Side-chain replacements in a minibinder for an alcohol dehydrogenase-like protein

We began with a 63-residue minibinder, modelled with its fourth and fifth strands lying against an alcohol dehydrogenase-like C-terminal domain-containing protein from Agaricales. All structures and binding outcomes here came from computation, and none was measured.

The target: MLIQMGVRYCDTCFYCRRGQYLLCENFESLGVTKAGGFAEYVAIQSKKVYKIHNLSDEEATLVEPASCAIHGLDKLNPPVGFEALIFGAGPTAQLLKLNGASKVVIAANKGIKMQIARNLEAGDEYVELDRENPAPQWAKLKEENKYGFDVVIEATGSEQVANDAINFVRRGGSLMIYGVYANSDRVHWSPAKIFGDEIKIIGSFAQTHCFPRAVAYLDSGKIKVKGMVTDVFSIKEFDKALEKMKSKTACKVALKP

The starting design: SEIFDVGNYRVEIDDDGILTIYDKETGEVVIPKITDEEFANFSVQVFVYNDELLILLSLSERS

The binder's fifth strand paired backbone to backbone with the target's C251, V253 and L255, and its fourth with the target's E40 and Y41. Binder F42 and L57 rested on a target helix bearing F238, L242 and M245, while binder E61 formed a salt bridge with target K113. Each candidate was built on the best design so far, which I'll call the working design, and compared with it.

Candidate 1. Given F to W at position 42, Y to F at position 49 and E to P at position 61, the model expected essentially unaltered binding. The larger W42 kept the target's L242 and M245 and added its F38 and K246. F49, lacking the hydroxyl, traded target I3 for A60 and T61. Proline, however, gave up the salt bridge to target K113. Gains and losses may have cancelled, and we kept the starting design.

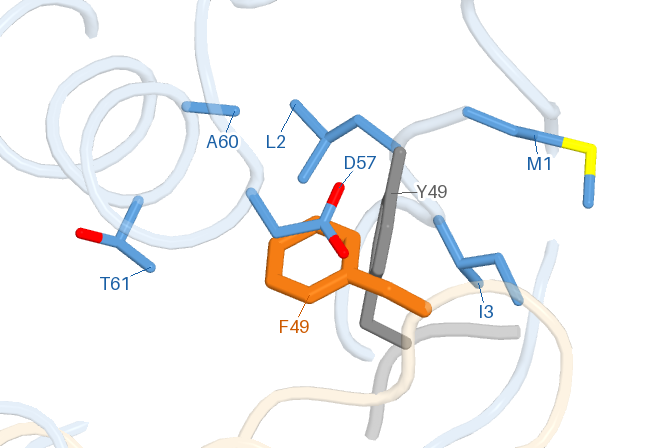
Y to F at binder position 49, with the old side chain gray, the new one orange, and target residues including L2, D57 and T61 blue. The close-ups each come from a single predicted structure, whose polar contacts are dashed; the text follows the consensus of the predictions, so the two can differ.

Candidate 2. In terms of predicted binding, F to M at position 39, F to L at position 42 and Y to R at position 49 were neither a gain nor a loss. The pose moved. Binder M39 reached target K246, but the smaller L42 only grazed target L242 and M245. Binder R49 made a salt bridge with target D57 while approaching the similarly charged K256, which perhaps offset the benefit. Nothing was carried forward.

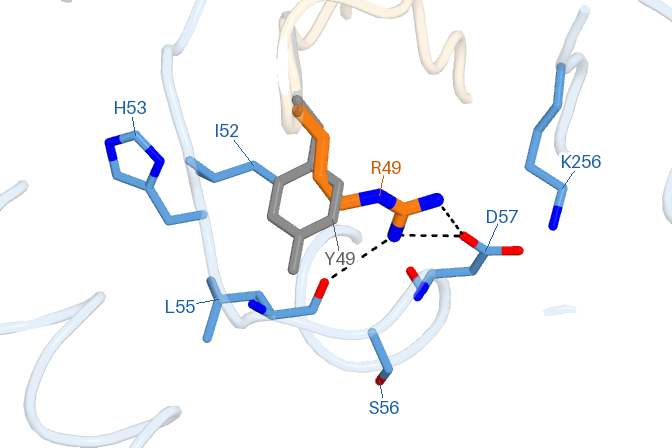
Y to R at position 49 near target I52, D57 and K256, with the old binder laid onto the new pose.

Candidate 3. Against the working design, L to I at position 54 lost on predicted affinity. This fifth-strand leucine had touched target T61 and K256, whereas isoleucine touched D57 and K256. Farther along, binder E61 lost its salt bridge to target K113. Isoleucine branches closer to the backbone, which may have seated the strand differently. Leucine stayed.

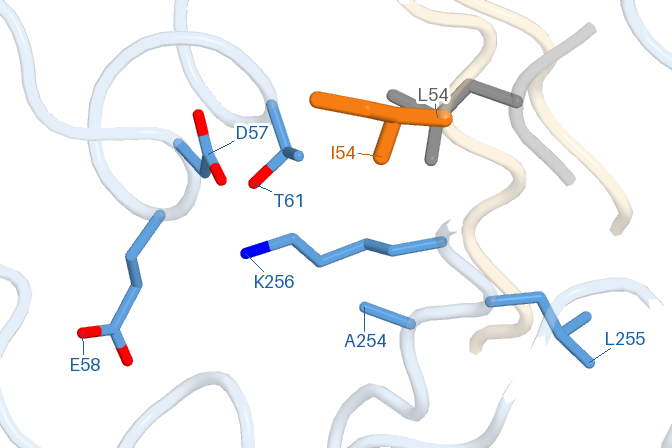
L to I at position 54, with target D57, T61 and K256.

Candidate 4. Next came L to W at position 19, F to I at position 39 and L to N at position 54, and the predicted consequence was a large loss. The model could no longer place the binder reliably. The original residues had rested on target Y41, L242, and T61 with K256, respectively. Added bulk, a lost ring or a polar amide could each have disturbed that packing, and we could not tell which. The set was dropped.

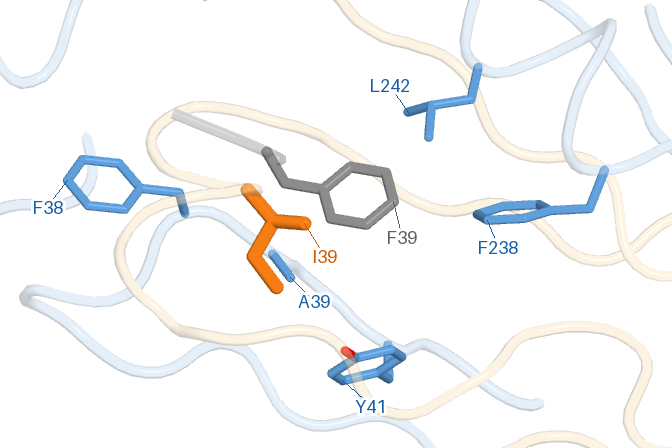
F to I at position 39 near target F38, F238 and L242, with the variant laid onto the earlier pose.

Candidate 5. Here's the takeaway for I to V at position 55: predicted binding improved. Valine, one carbon smaller and well suited to a strand, kept both the backbone hydrogen bond and the packing with target L255. Nearby, binder L53 gained target P257, L57 gained V253, and L54 traded T61 for D57. The smaller side chain may have let the paired strands settle together. This became the working design.

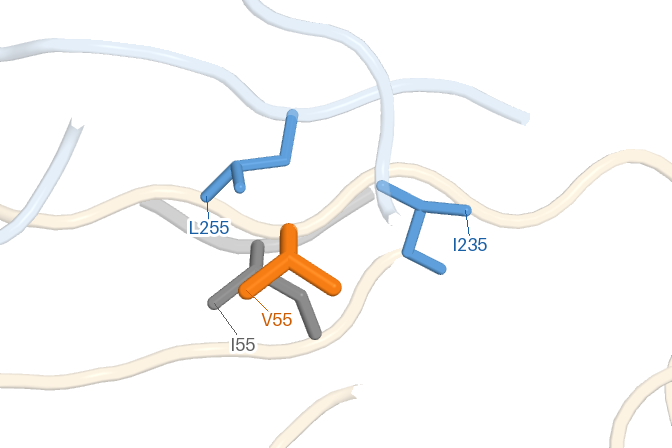
I to V at position 55, with target I235 and L255.

Candidate 6. With F to R at position 39 and Q to K at position 45, computed binding went up. In the working design's model, binder F39 lay against target F38, A39 and E40, but arginine only brushed F38. Binder Q45 had hydrogen-bonded to target E64, while lysine leaned on target V42. These contacts did not explain the gain, though added positive charge might suit a surface carrying E40 and E64. Both replacements were kept.

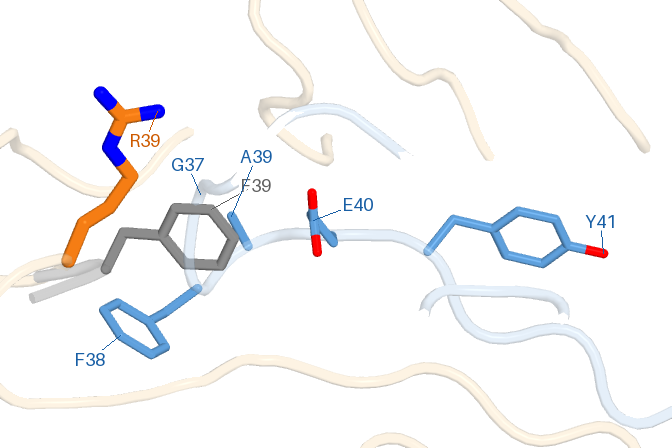
F to R at position 39, with target F38, A39 and E40.

Candidate 7. Given E to N at position 61, the model expected diminished binding. This loop residue still touched target T156, but the shorter, neutral asparagine could not keep the salt bridge to target K113. Binder R62 also lost its salt bridge to target D185. Those charge pairs plausibly mattered in this setting, and glutamate stayed.

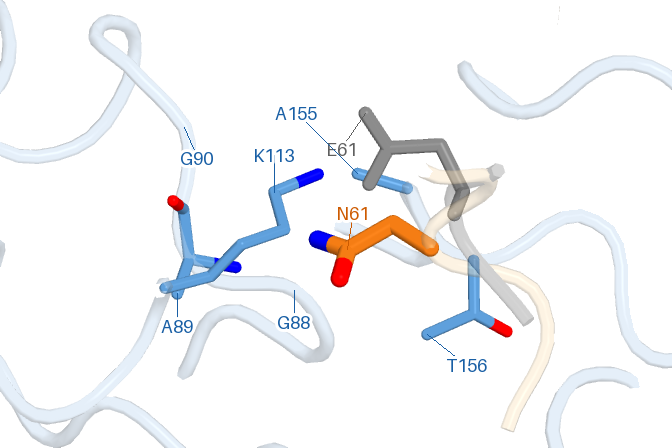
E to N at position 61, with target K113, A155 and T156.

Candidate 8. In terms of predicted binding, P to L at position 32, V to M at position 44 and L to W at position 56 were a long step backward. No dependable pose emerged. Binder P32 had rested on target F238, V44 had paired with the backbone of target E40, and L56 had fitted against target T61, K252 and A254. All three side chains grew, so crowding was one possible cause. None was kept.

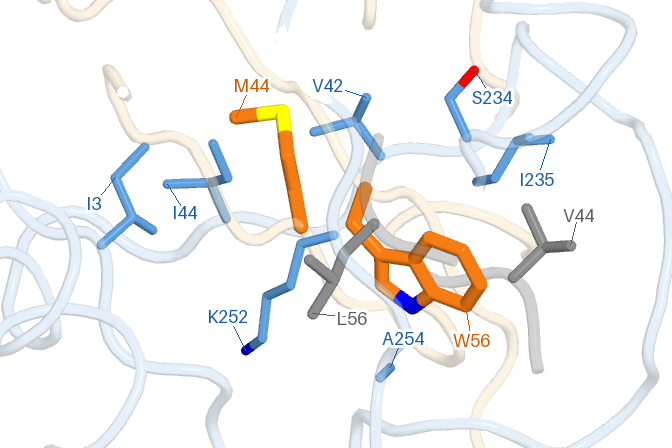
L to W at position 56 and V to M at position 44, with target V42, I44, K252 and A254.

Candidate 9. Against the working design, V to E at position 44 with N to Q at position 50 lost on expected affinity. Binder E44 no longer made the backbone hydrogen bond to target E40, and Q50 lost asparagine's faint contact with target M1 and L2. Glutamate favors strands less than valine does and brought negative charge toward another acid, though neither replacement was tested alone. We discarded both.

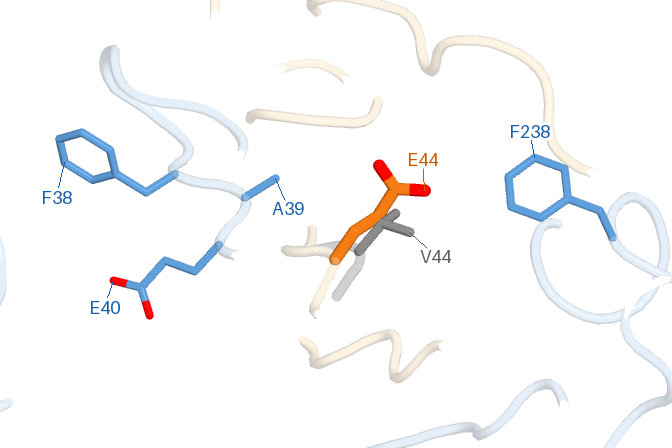
V to E at position 44, with target F38, E40 and F238.

Candidate 10. We then had F to M at position 47, L to V at position 57 and S to D at position 58, with a heavy loss in predicted binding. The binder shifted. Its M47 kept target T61 but lost I44, and its V57 kept the backbone pairing and target M245 but stopped packing against F238, A241 and V253. Binder D58 did gain a salt bridge to target K252, which apparently could not make up for the thinner hydrophobic packing. The set was dropped.

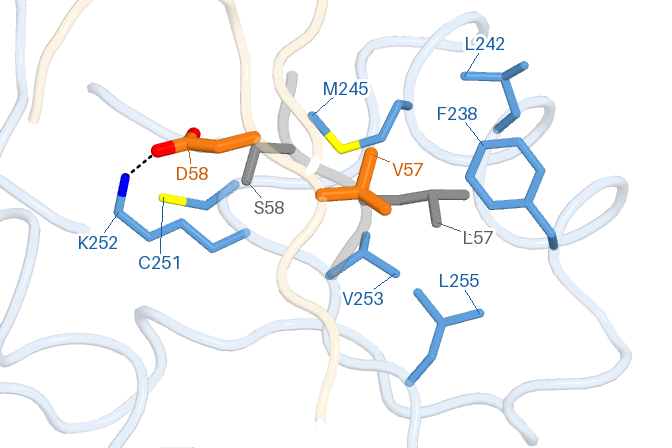
L to V at position 57 and S to D at position 58, with target F238, M245, K252 and V253.

Candidate 11. For E to M at position 2, Y to V at position 49 and S to A at position 60, the takeaway was that modelled binding improved. Binder M2 made no lasting contact but removed a negative charge near target E28. The compact V49 kept target I3 and D57 and traded T61 for M1, while binder V48 gained a backbone hydrogen bond with target Q4. Binder A60 preserved the backbone bond to target K113. Less repulsion and new strand pairing may both have helped, and all three replacements entered the working design.

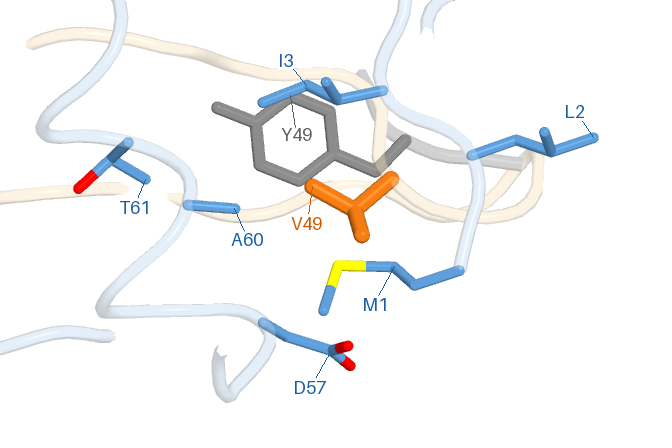
Y to V at position 49, with target M1, I3 and D57.

Candidate 12. With I to V at position 21, predicted binding was flat. Neither side chain on this third strand had sustained contact with the target, and only a few contacts elsewhere were rearranged. Removing a carbon away from the interface seemed to matter little, so isoleucine stayed.

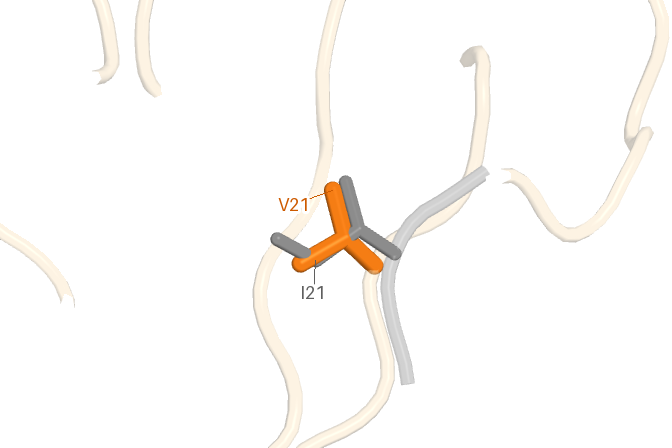
I to V at position 21, with no target residue close enough to draw.

Candidate 13. Given E to N at position 61 on the updated working design, the model expected unaltered binding. By now binder E61 only skimmed target K113, so there was no salt bridge to lose, which may explain the difference from candidate 7. Asparagine's amide hydrogen-bonded to the backbone of target T156 and V180, without net benefit. Glutamate remained.

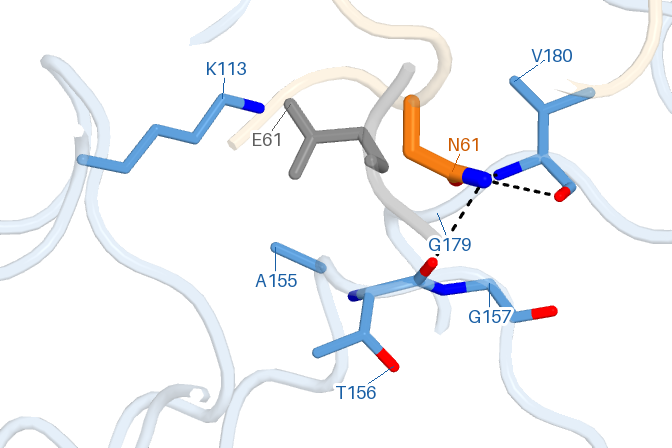
E to N at position 61, with target K113, T156 and V180.

Candidate 14. In terms of computed binding, Y to M at position 9, L to I at position 19 and L to W at position 54 were a major step backward. Binder M9 gave up the tyrosine ring's packing on target I235 and P257, while I19 picked up target Y41. Binder W54 kept leucine's partners and added target A254 and P257, yet binder V49 lost target I3. The extra bulk may have strained the fit, or the missing tyrosine may have been responsible. Nothing was kept.

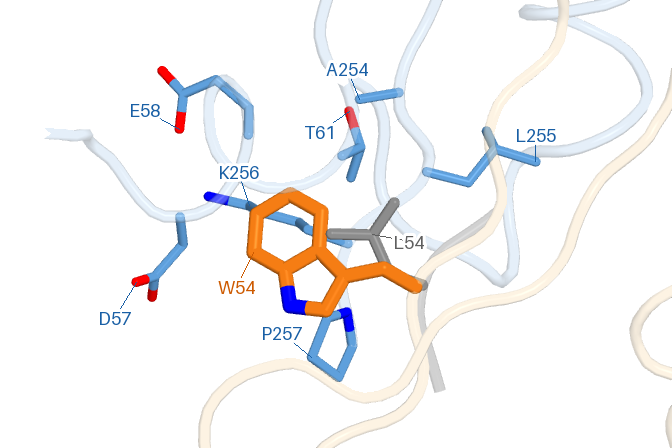
L to W at position 54, with target D57, T61, K256 and P257.

Candidate 15. Against the working design, F to Y at position 42 tied on predicted affinity. Both rings lay on target L242, M245 and K246, and the added hydroxyl found no hydrogen-bond partner on the target. The ring seemed to supply the useful contact, and phenylalanine stayed.

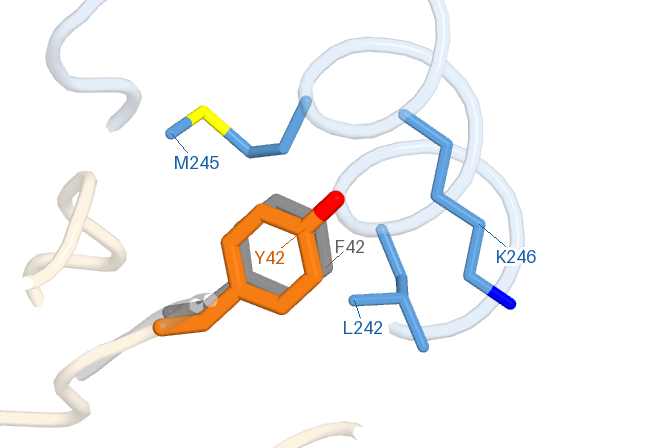
F to Y at position 42, with target L242, M245 and K246.

Candidate 16. Then came I to V at position 18, L to I at position 57 and E to N at position 61, which made no real difference to predicted binding. Position 18 stayed off the interface, and binder N61 again hydrogen-bonded to the backbone of target T156. Unlike the earlier valine, binder I57 kept all of leucine's partners and added target L255, suggesting that size mattered more than branching there. The working design stood.

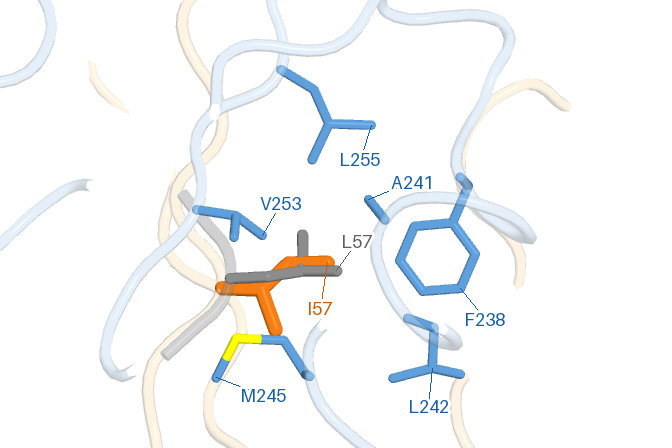
L to I at position 57, with target F238, A241, M245, V253 and L255.

Candidate 17. Here's the takeaway for F to A at position 47 and L to E at position 54: predicted binding deteriorated sharply. Phenylalanine had covered target M5, T61 and E64, whereas alanine scarcely reached T61. Binder E54 hydrogen-bonded to the backbone of target E58 but set its negative charge beside target D57. Lost packing and repulsion probably both contributed, and neither replacement was kept.

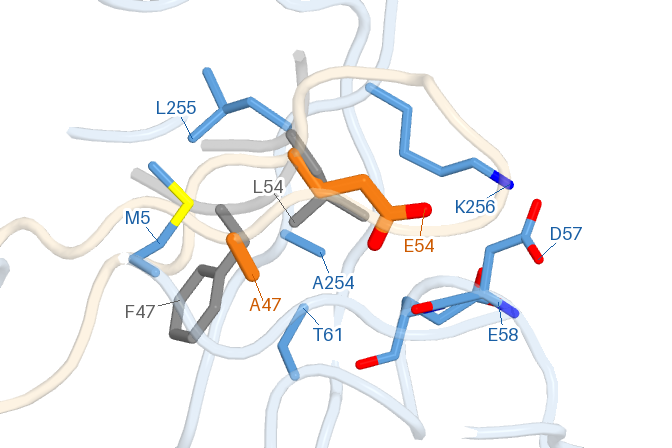
L to E at position 54 and F to A at position 47, with target M5, D57, T61 and K256.

The best design overall was candidate 11, with a confidently modelled interface and far better predicted binding than the start. It carried M2, R39, K45, V49, V55 and A60.

Its sequence: SMIFDVGNYRVEIDDDGILTIYDKETGEVVIPKITDEERANFSVKVFVVNDELLVLLSLAERS

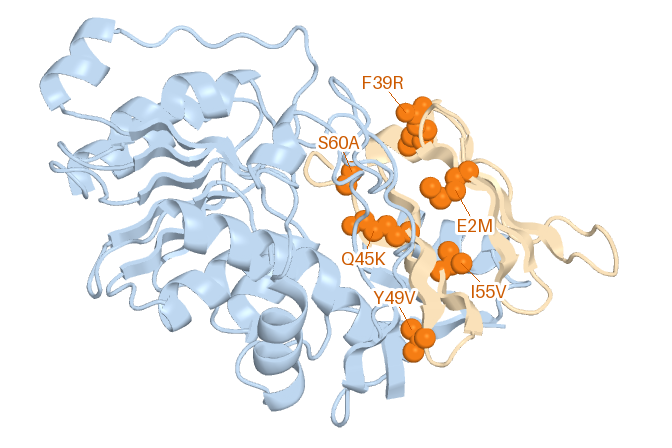
The final complex, with the target pale blue, the binder pale orange and side chains that differ from the start as orange spheres.

So what did this target want? The predictions favored backbone pairing, from binder positions 55, 57 and 59 to target L255, V253 and C251, and from positions 48 and 50 to target Q4 and L2. They preferred valine to isoleucine at position 55, and leucine at 54, where every candidate with a replacement fared worse. Position 57 appeared to need a leucine-sized hydrophobic group against target F238 and M245. Position 42 accepted F or Y, and rings at 9 and 47 were worth retaining, although that evidence came from combined replacements.

Also as parts of combinations, the predictions favored a small side chain at 49, a neutral one at 2, and positive ones at 39 and 45, with binder K45 finally pairing with target E64. Glutamate at 61 seemed to help only where it bridged to target K113. They argued against acids at 44 and 54, near target E40 and D57, and against tryptophan at 54 or 56, in the paired fifth strand.